Scientist: How does a nanobody grip a largely helical surface where positive charges sit among histidines and hydrophobic side chains? The target is a DUF2218 domain-containing protein from Alphaproteobacteria.

Target sequence: MTKTIATVPTEHGWKYVQQLCKHWSHKLEVDLGDQKGTVKFDNAIAVMTCDEAGLTVTIEAESEDLLERFKGVVSSHLDRFAFREAPLPFDWKPA

Starting nanobody: QVQLVESGGGLVQPGRSLRLSCAASGYTFDIEPFAWYRQAPGKQRELVASIDDDFTPKYADSVKGRFTISRDNGKNTVYLQMNSLKPEDTAVYYCNVERYNYWGQGTQVTVSS

Structure prediction before any mutation:
Amino acid sequence: MTKTIATVPTEHGWKYVQQLCKHWSHKLEVDLGDQKGTVKFDNAIAVMTCDEAGLTVTIEAESEDLLERFKGVVSSHLDRFAFREAPLPFDWKPA
Amino acid sequence: QVQLVESGGGLVQPGRSLRLSCAASGYTFDIEPFAWYRQAPGKQRELVASIDDDFTPKYADSVKGRFTISRDNGKNTVYLQMNSLKPEDTAVYYCNVERYNYWGQGTQVTVSS
Repeated sequence: MTKTIATVPTEHGWKYVQQLCKHWSHKLEVDLGDQKGTVKFDNAIAVMTCDEAGLTVTIEAESEDLLERFKGVVSSHLDRFAFREAPLPFDWKPA
Repeated sequence: QVQLVESGGGLVQPGRSLRLSCAASGYTFDIEPFAWYRQAPGKQRELVASIDDDFTPKYADSVKGRFTISRDNGKNTVYLQMNSLKPEDTAVYYCNVERYNYWGQGTQVTVSS
């Protein structure tokens, strides 16, 4: 398992998390909590949390190749919801 | 290993049609947006069309009404139907899984009399 994390300074992070979770709720296992969304893929999991620092995305995947795939999947969809301020500055770091 | 292979380009006269295909392998890309980009000589690569996993398309203004993007998740393939082609559509066309470094080699489209 490999992990990555990015924090995006946005005041609209919770809106984007809700939109993304709704988008995938008919395809994937999705859990919405208080300022937190979790999306389970077959070979990875994405956890999105919101606080004063902004939107934090953590991805854990079964391999580096899958990690790169899911960084792209999550970031491209968040950018589509965040069209007014896209591209979001995802600065992915090892976690 | 991920591969994207474009096909369907060629030399055509103005006003004619072409259909591009992009076959993906290495992963099943059923939840990713796909995009077509093009690059004309001496110009920057530009977005032409994209399609999300819910089949919602988006188009550049210059191709709206003439081009149609579609996807077949069962074949892991994305299409670009290009109608009413103009000389300014001349470019190498690339497919891309959005925000990845997965690009095809491109397919040449030349629109000339």

Colleague: It has to accommodate both charged and oily groups with its three binding loops, CDR1 to CDR3. Every structure and outcome here is computed, not measured. Numbering runs sequentially along each chain, without an antibody scheme, and each swap is made in the template, the best design so far.

Scientist: Is it true that P33M would leave binding unaffected?

Colleague: No, predicted binding rises, and this becomes the template. Pro33 in CDR1 rests on the target's Ser76 and His77; methionine keeps both and also reaches Arg80. The added nonpolar reach may explain the gain, though other contacts shift too, including the loss of a salt bridge from the binder's Glu98 to that arginine.

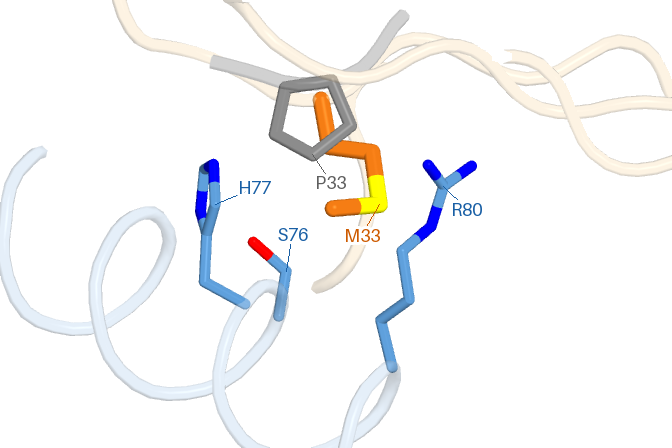
P33M beside the target's Ser76, His77 and Arg80, with the old side chain gray, the new one orange and target residues blue. Here and below, any dashes link polar atoms that lie close in one sampled model; the text goes by what most predictions agree on, which may be fewer bonds.

Scientist: Choose one label for Y100T: beneficial, detrimental or neutral.

Colleague: Beneficial in the prediction, so it joins the template. Tyr100 in CDR3 lies against the target's Arg69 and Gly72 and hydrogen-bonds to the Arg69 backbone, whereas threonine only grazes Gly72. Those lost contacts don't explain the improvement.

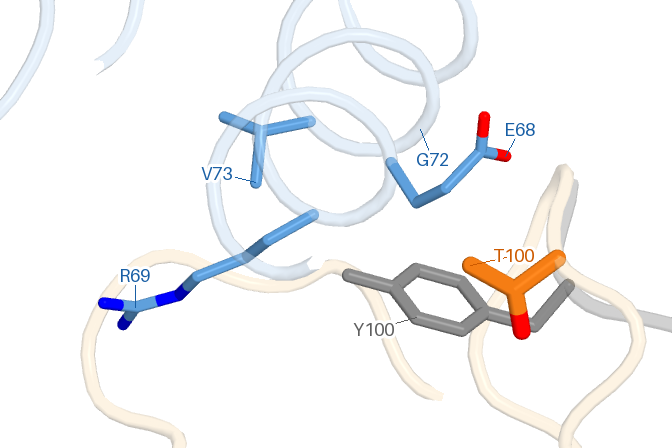
Y100T with the target's Glu68, Arg69, Gly72 and Val73.

Scientist: Does E32F raise binding?

Colleague: It doesn't; modelled binding falls sharply. Glu32 in CDR1 touches the target's Arg69 and Val73 and forms a salt bridge with the arginine. Phenylalanine touches both but cannot pair with the charge, and the binder's Tyr27, Thr28 and Asp30 also lose their links to Arg69. The acid seems to help organize this patch.

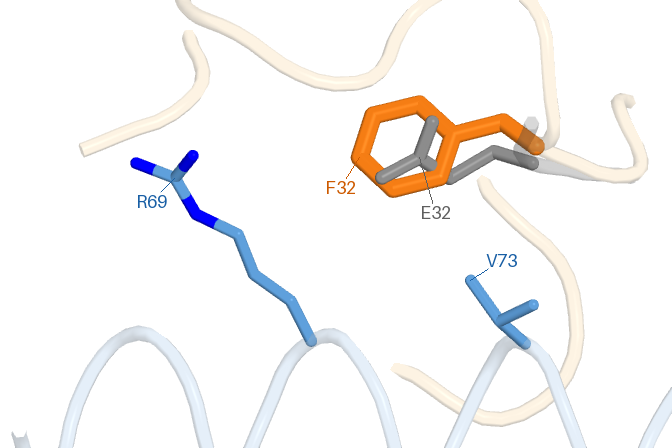
E32F with the target's Arg69 and Val73.

Scientist: Does D52E hurt binding?

Colleague: Yes, the predicted loss is large. Asp52 in CDR2 lies against the target's Arg80 and makes a salt bridge with it. With glutamate, the complex cannot be modelled reliably. The charge is the same, so the extra methylene may be too much for this spot.

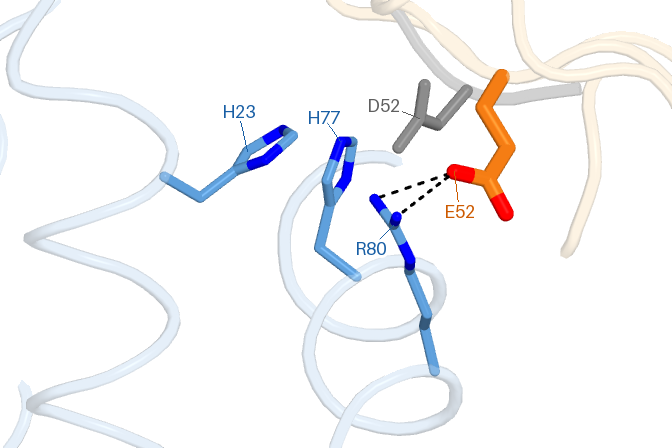
D52E with the target's His23, His77 and Arg80.

Scientist: Would F29G make the nanobody stick better?

Colleague: No, it is expected to bind far worse. Phe29 in CDR1 only brushes the target's Arg69, yet glycine leaves the binding arrangement uncertain. So little contact can't account for that; perhaps the ring supports the loop's shape, while glycine loosens it.

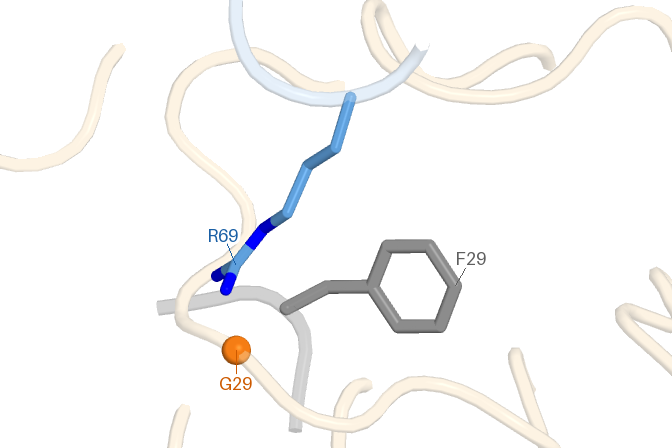
F29G laid onto the template's pose, near the target's Arg69.

Scientist: Verdict on M33G?

Colleague: Strongly detrimental, as computed. The binder's Met33 covers the target's Ser76, His77 and Arg80, while glycine keeps no consistent contact. Nearby, the binder's Thr28 and Asp30 let go of Arg69, and Ile31 leaves the target's Trp24. A side chain here probably both fills space and steadies CDR1.

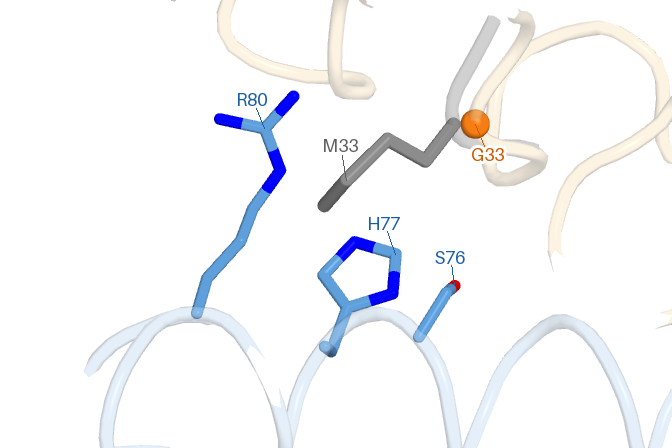
M33G with the target's Ser76, His77 and Arg80.

Scientist: Would D52T leave binding as it is?

Colleague: No, predicted binding drops steeply. Threonine still touches the target's Arg80 but lacks Asp52's salt bridge, and the binder's Ser50 loses its hydrogen bonds to that arginine. Taken with the glutamate result, this suggests the position needs both short length and negative charge.

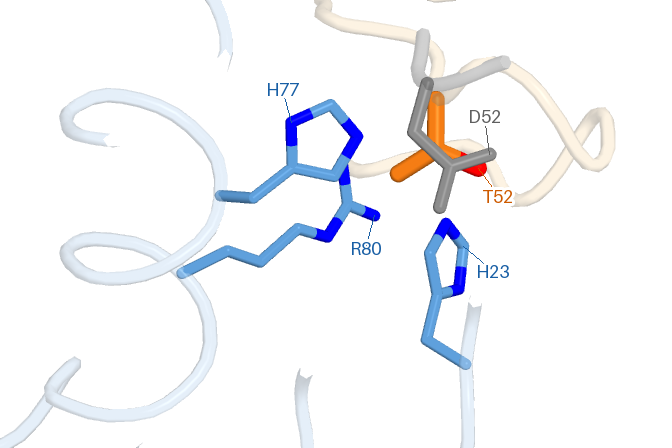
D52T with the target's His23, His77 and Arg80.

Scientist: Is R99V beneficial, detrimental or neutral?

Colleague: Predicted to be highly detrimental. Arg99 in CDR3 stretches across the target's Gly72, Ser75, Ser76 and Phe90, pairs with Asp79 and hydrogen-bonds to the Leu88 backbone. Valine gives no dependable model of the complex, plausibly because it has neither the reach nor the charged tip.

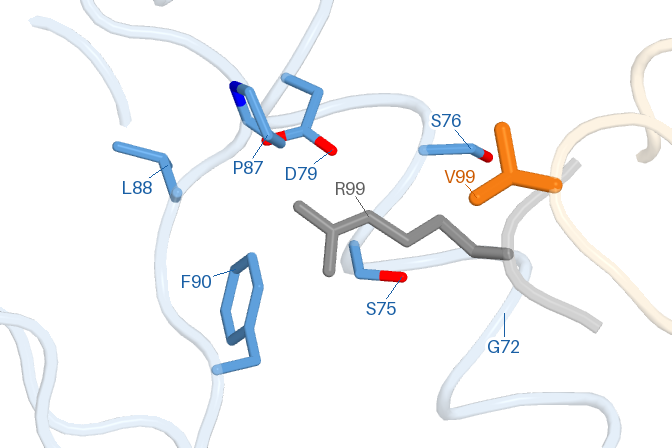
R99V with the target's Gly72, Ser75, Ser76, Asp79, Pro87, Leu88 and Phe90.

Scientist: Say whether S50Q raises binding.

Colleague: It doesn't; computed binding is about flat, so the template keeps serine. Ser50 in CDR2 hydrogen-bonds to the target's Arg80, while glutamine finds no lasting partner. The binder's Asp52 gains a hydrogen bond to the target's His77, which may offset this and other lost contacts.

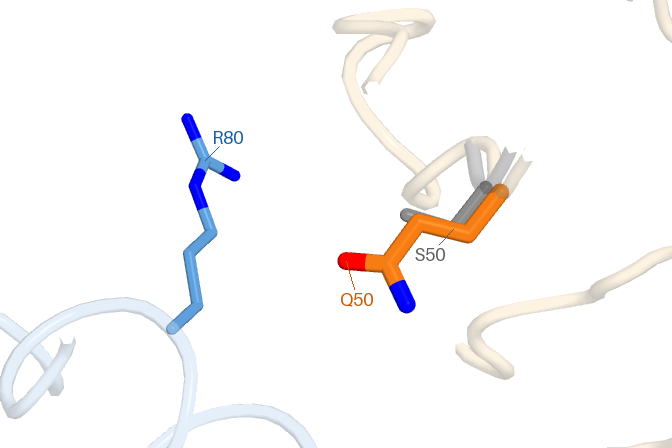
S50Q with the target's Arg80.

Scientist: Does T56R harm binding?

Colleague: No, predicted binding is essentially unchanged, and threonine stays. Thr56 in CDR2 makes a backbone hydrogen bond with the target's Arg80. Arginine preserves it and adds a bond to the target's His23, to no clear benefit. A link made through the backbone may care little about the side chain.

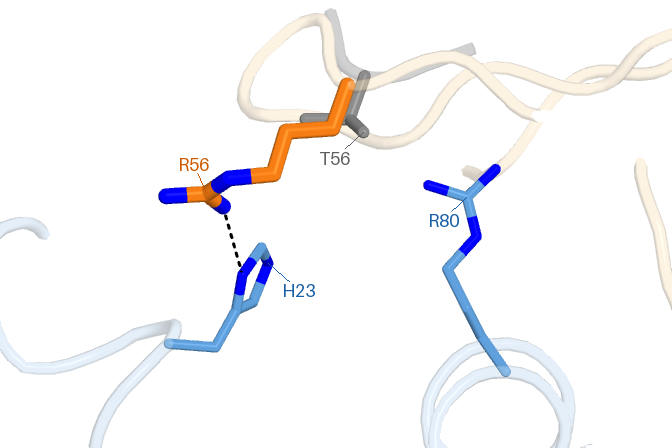
T56R with the target's His23 and Arg80.

Scientist: Does R99P give a tighter grip?

Colleague: No, the modelled grip is much weaker. Of all the contacts the binder's Arg99 makes, proline retains only the one with the target's Gly72. Losing the Asp79 salt bridge and the Leu88 hydrogen bond likely matters, and the ring may also constrain CDR3.

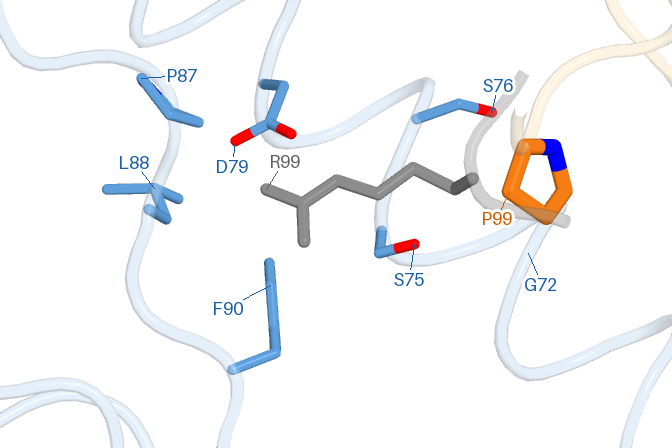
R99P with the target's Gly72, Ser75, Ser76, Asp79, Pro87, Leu88 and Phe90.

Scientist: What's the verdict on M33I?

Colleague: Beneficial by prediction, and isoleucine enters the template. It meets the same target residues as methionine, Ser76, His77 and Arg80, so the contacts alone don't explain the gain. A branched, less flexible side chain may fill that space with less freedom to lose on binding.

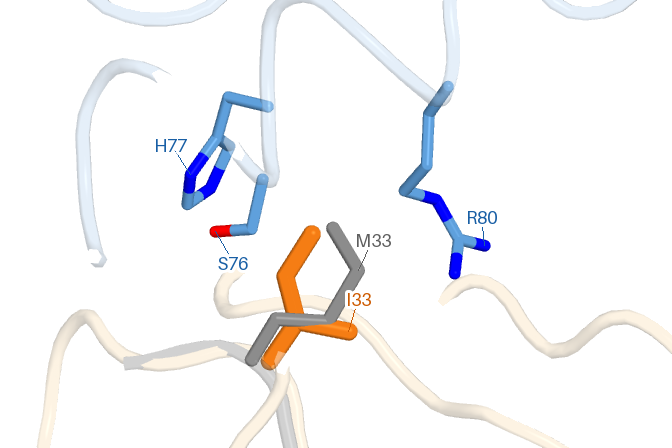
M33I with the target's Ser76, His77 and Arg80.

Scientist: Is it true that D54F would make no difference?

Colleague: No, expected binding falls a long way. Asp54 in CDR2 hydrogen-bonds to the target's His23 and forms a salt bridge with Lys27. Phenylalanine leans on both but makes neither bond, and the binder's Lys58 loses its hydrogen bond to the target's Arg80 backbone. Bulk apparently cannot replace polar pairing here.

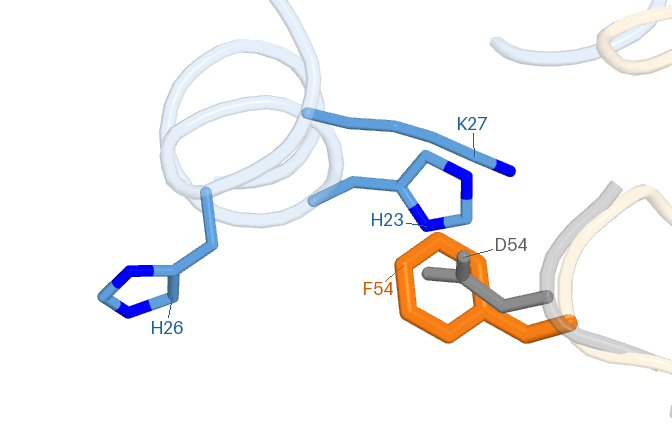
D54F with the target's His23, His26 and Lys27.

Scientist: Which label fits Y27E: beneficial, detrimental or neutral?

Colleague: Detrimental, with a clear but less severe predicted loss. Tyr27 in CDR1 rests against the target's Arg69; glutamate instead hydrogen-bonds to the target's Asn43. The binder's Asp30 also loses its salt bridge to Arg69. The ring may help position that arginine in a way another acid doesn't.

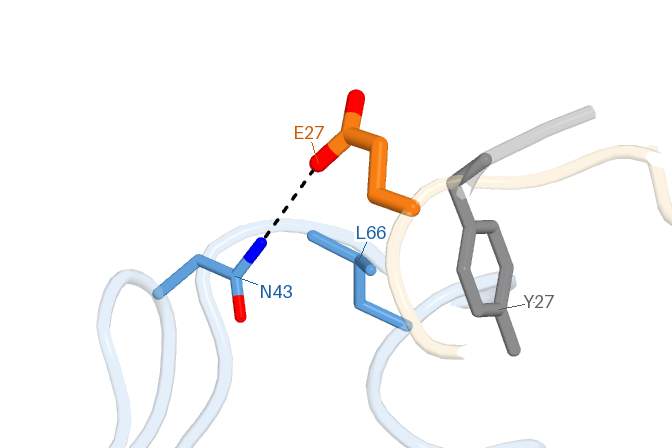
Y27E with the template laid onto the new pose, near the target's Asn43 and Leu66.

Scientist: Does R99L increase binding?

Colleague: It doesn't; it greatly lowers predicted binding, and no trustworthy arrangement emerges. Leucine reaches farther than valine but still cannot make the bonds from the binder's Arg99 to the target's Asp79 and Leu88. All three nonpolar replacements point to a need for arginine's length and charged tip, without separating the two.

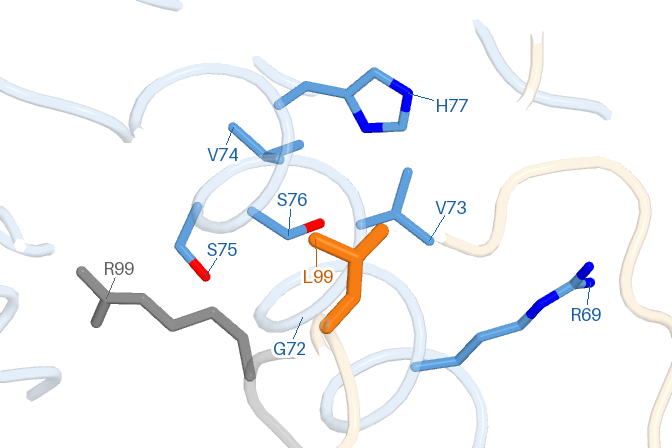
R99L laid onto the template's pose, with the target's Arg69, Gly72, Val73, Val74, Ser75, Ser76 and His77.

Scientist: Does D53N hurt?

Colleague: Yes, badly, according to the prediction. Asp53 in CDR2 hydrogen-bonds to the target's His23, Trp24 and His77, and holds Lys27 through a salt bridge and a backbone hydrogen bond. With asparagine, the nanobody's placement becomes uncertain. It is nearly the same size, but it removes the charge and turns an acceptor into a donor, which probably disrupts that network.

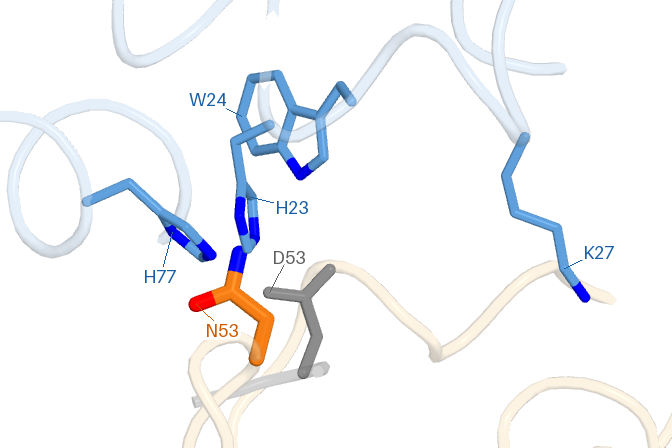
D53N with the target's His23, Trp24, Lys27 and His77.

Scientist: Would D52K help the nanobody hold on?

Colleague: No, computed binding is far worse. In this template the binder's Asp52 touches the target's Arg80 without a distinct salt bridge. Lysine touches it too, but brings a like charge, and the binder's Asp54 loses its bonds to the target's His23 and Lys27. Again, a short acid seems the best fit.

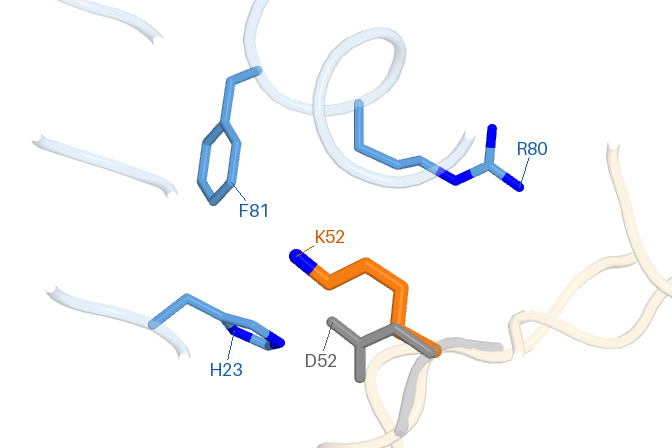
D52K with the target's His23, Arg80 and Phe81.

Scientist: Which design comes out best overall?

Colleague: The one carrying P33I/Y100T, with position 33 reached by way of methionine. It is predicted to bind far better than the start, and its interface is modelled with confidence.

Final sequence: QVQLVESGGGLVQPGRSLRLSCAASGYTFDIEIFAWYRQAPGKQRELVASIDDDFTPKYADSVKGRFTISRDNGKNTVYLQMNSLKPEDTAVYYCNVERTNYWGQGTQVTVSS

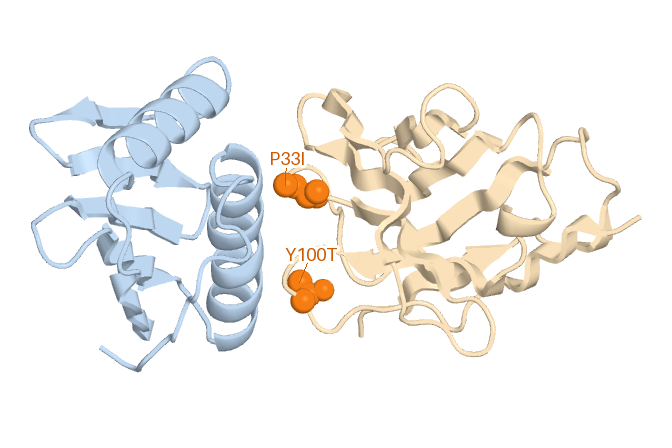
The whole final complex, with the target pale blue, the binder pale orange and the side chains changed by P33I/Y100T as orange spheres.

Scientist: So what does this target want from a binder?

Colleague: The predictions favor acids facing its basic patches. In CDR2, that means Asp53 and Asp54 at the target's His23 and Lys27, and Asp52 beside Arg80. In CDR1, Glu32 and Asp30 pair with the target's Arg69, with the binder's Tyr27 ring alongside. In CDR3, Arg99 supplies a long, positive side chain for the target's Asp79.

They also favor a nonpolar side chain at binder position 33, with isoleucine the best of those tried over the target's Ser76, His77 and Arg80, and threonine rather than tyrosine at binder position 100. The binder's positions 50 and 56 each tolerate the swap tried. The changes to avoid are glycine at 29 or 33, aromatic rings in place of the acids at 32 or 54, an acid at 27, a nonpolar residue at 99, and even conservative-looking swaps of Asp52 or Asp53.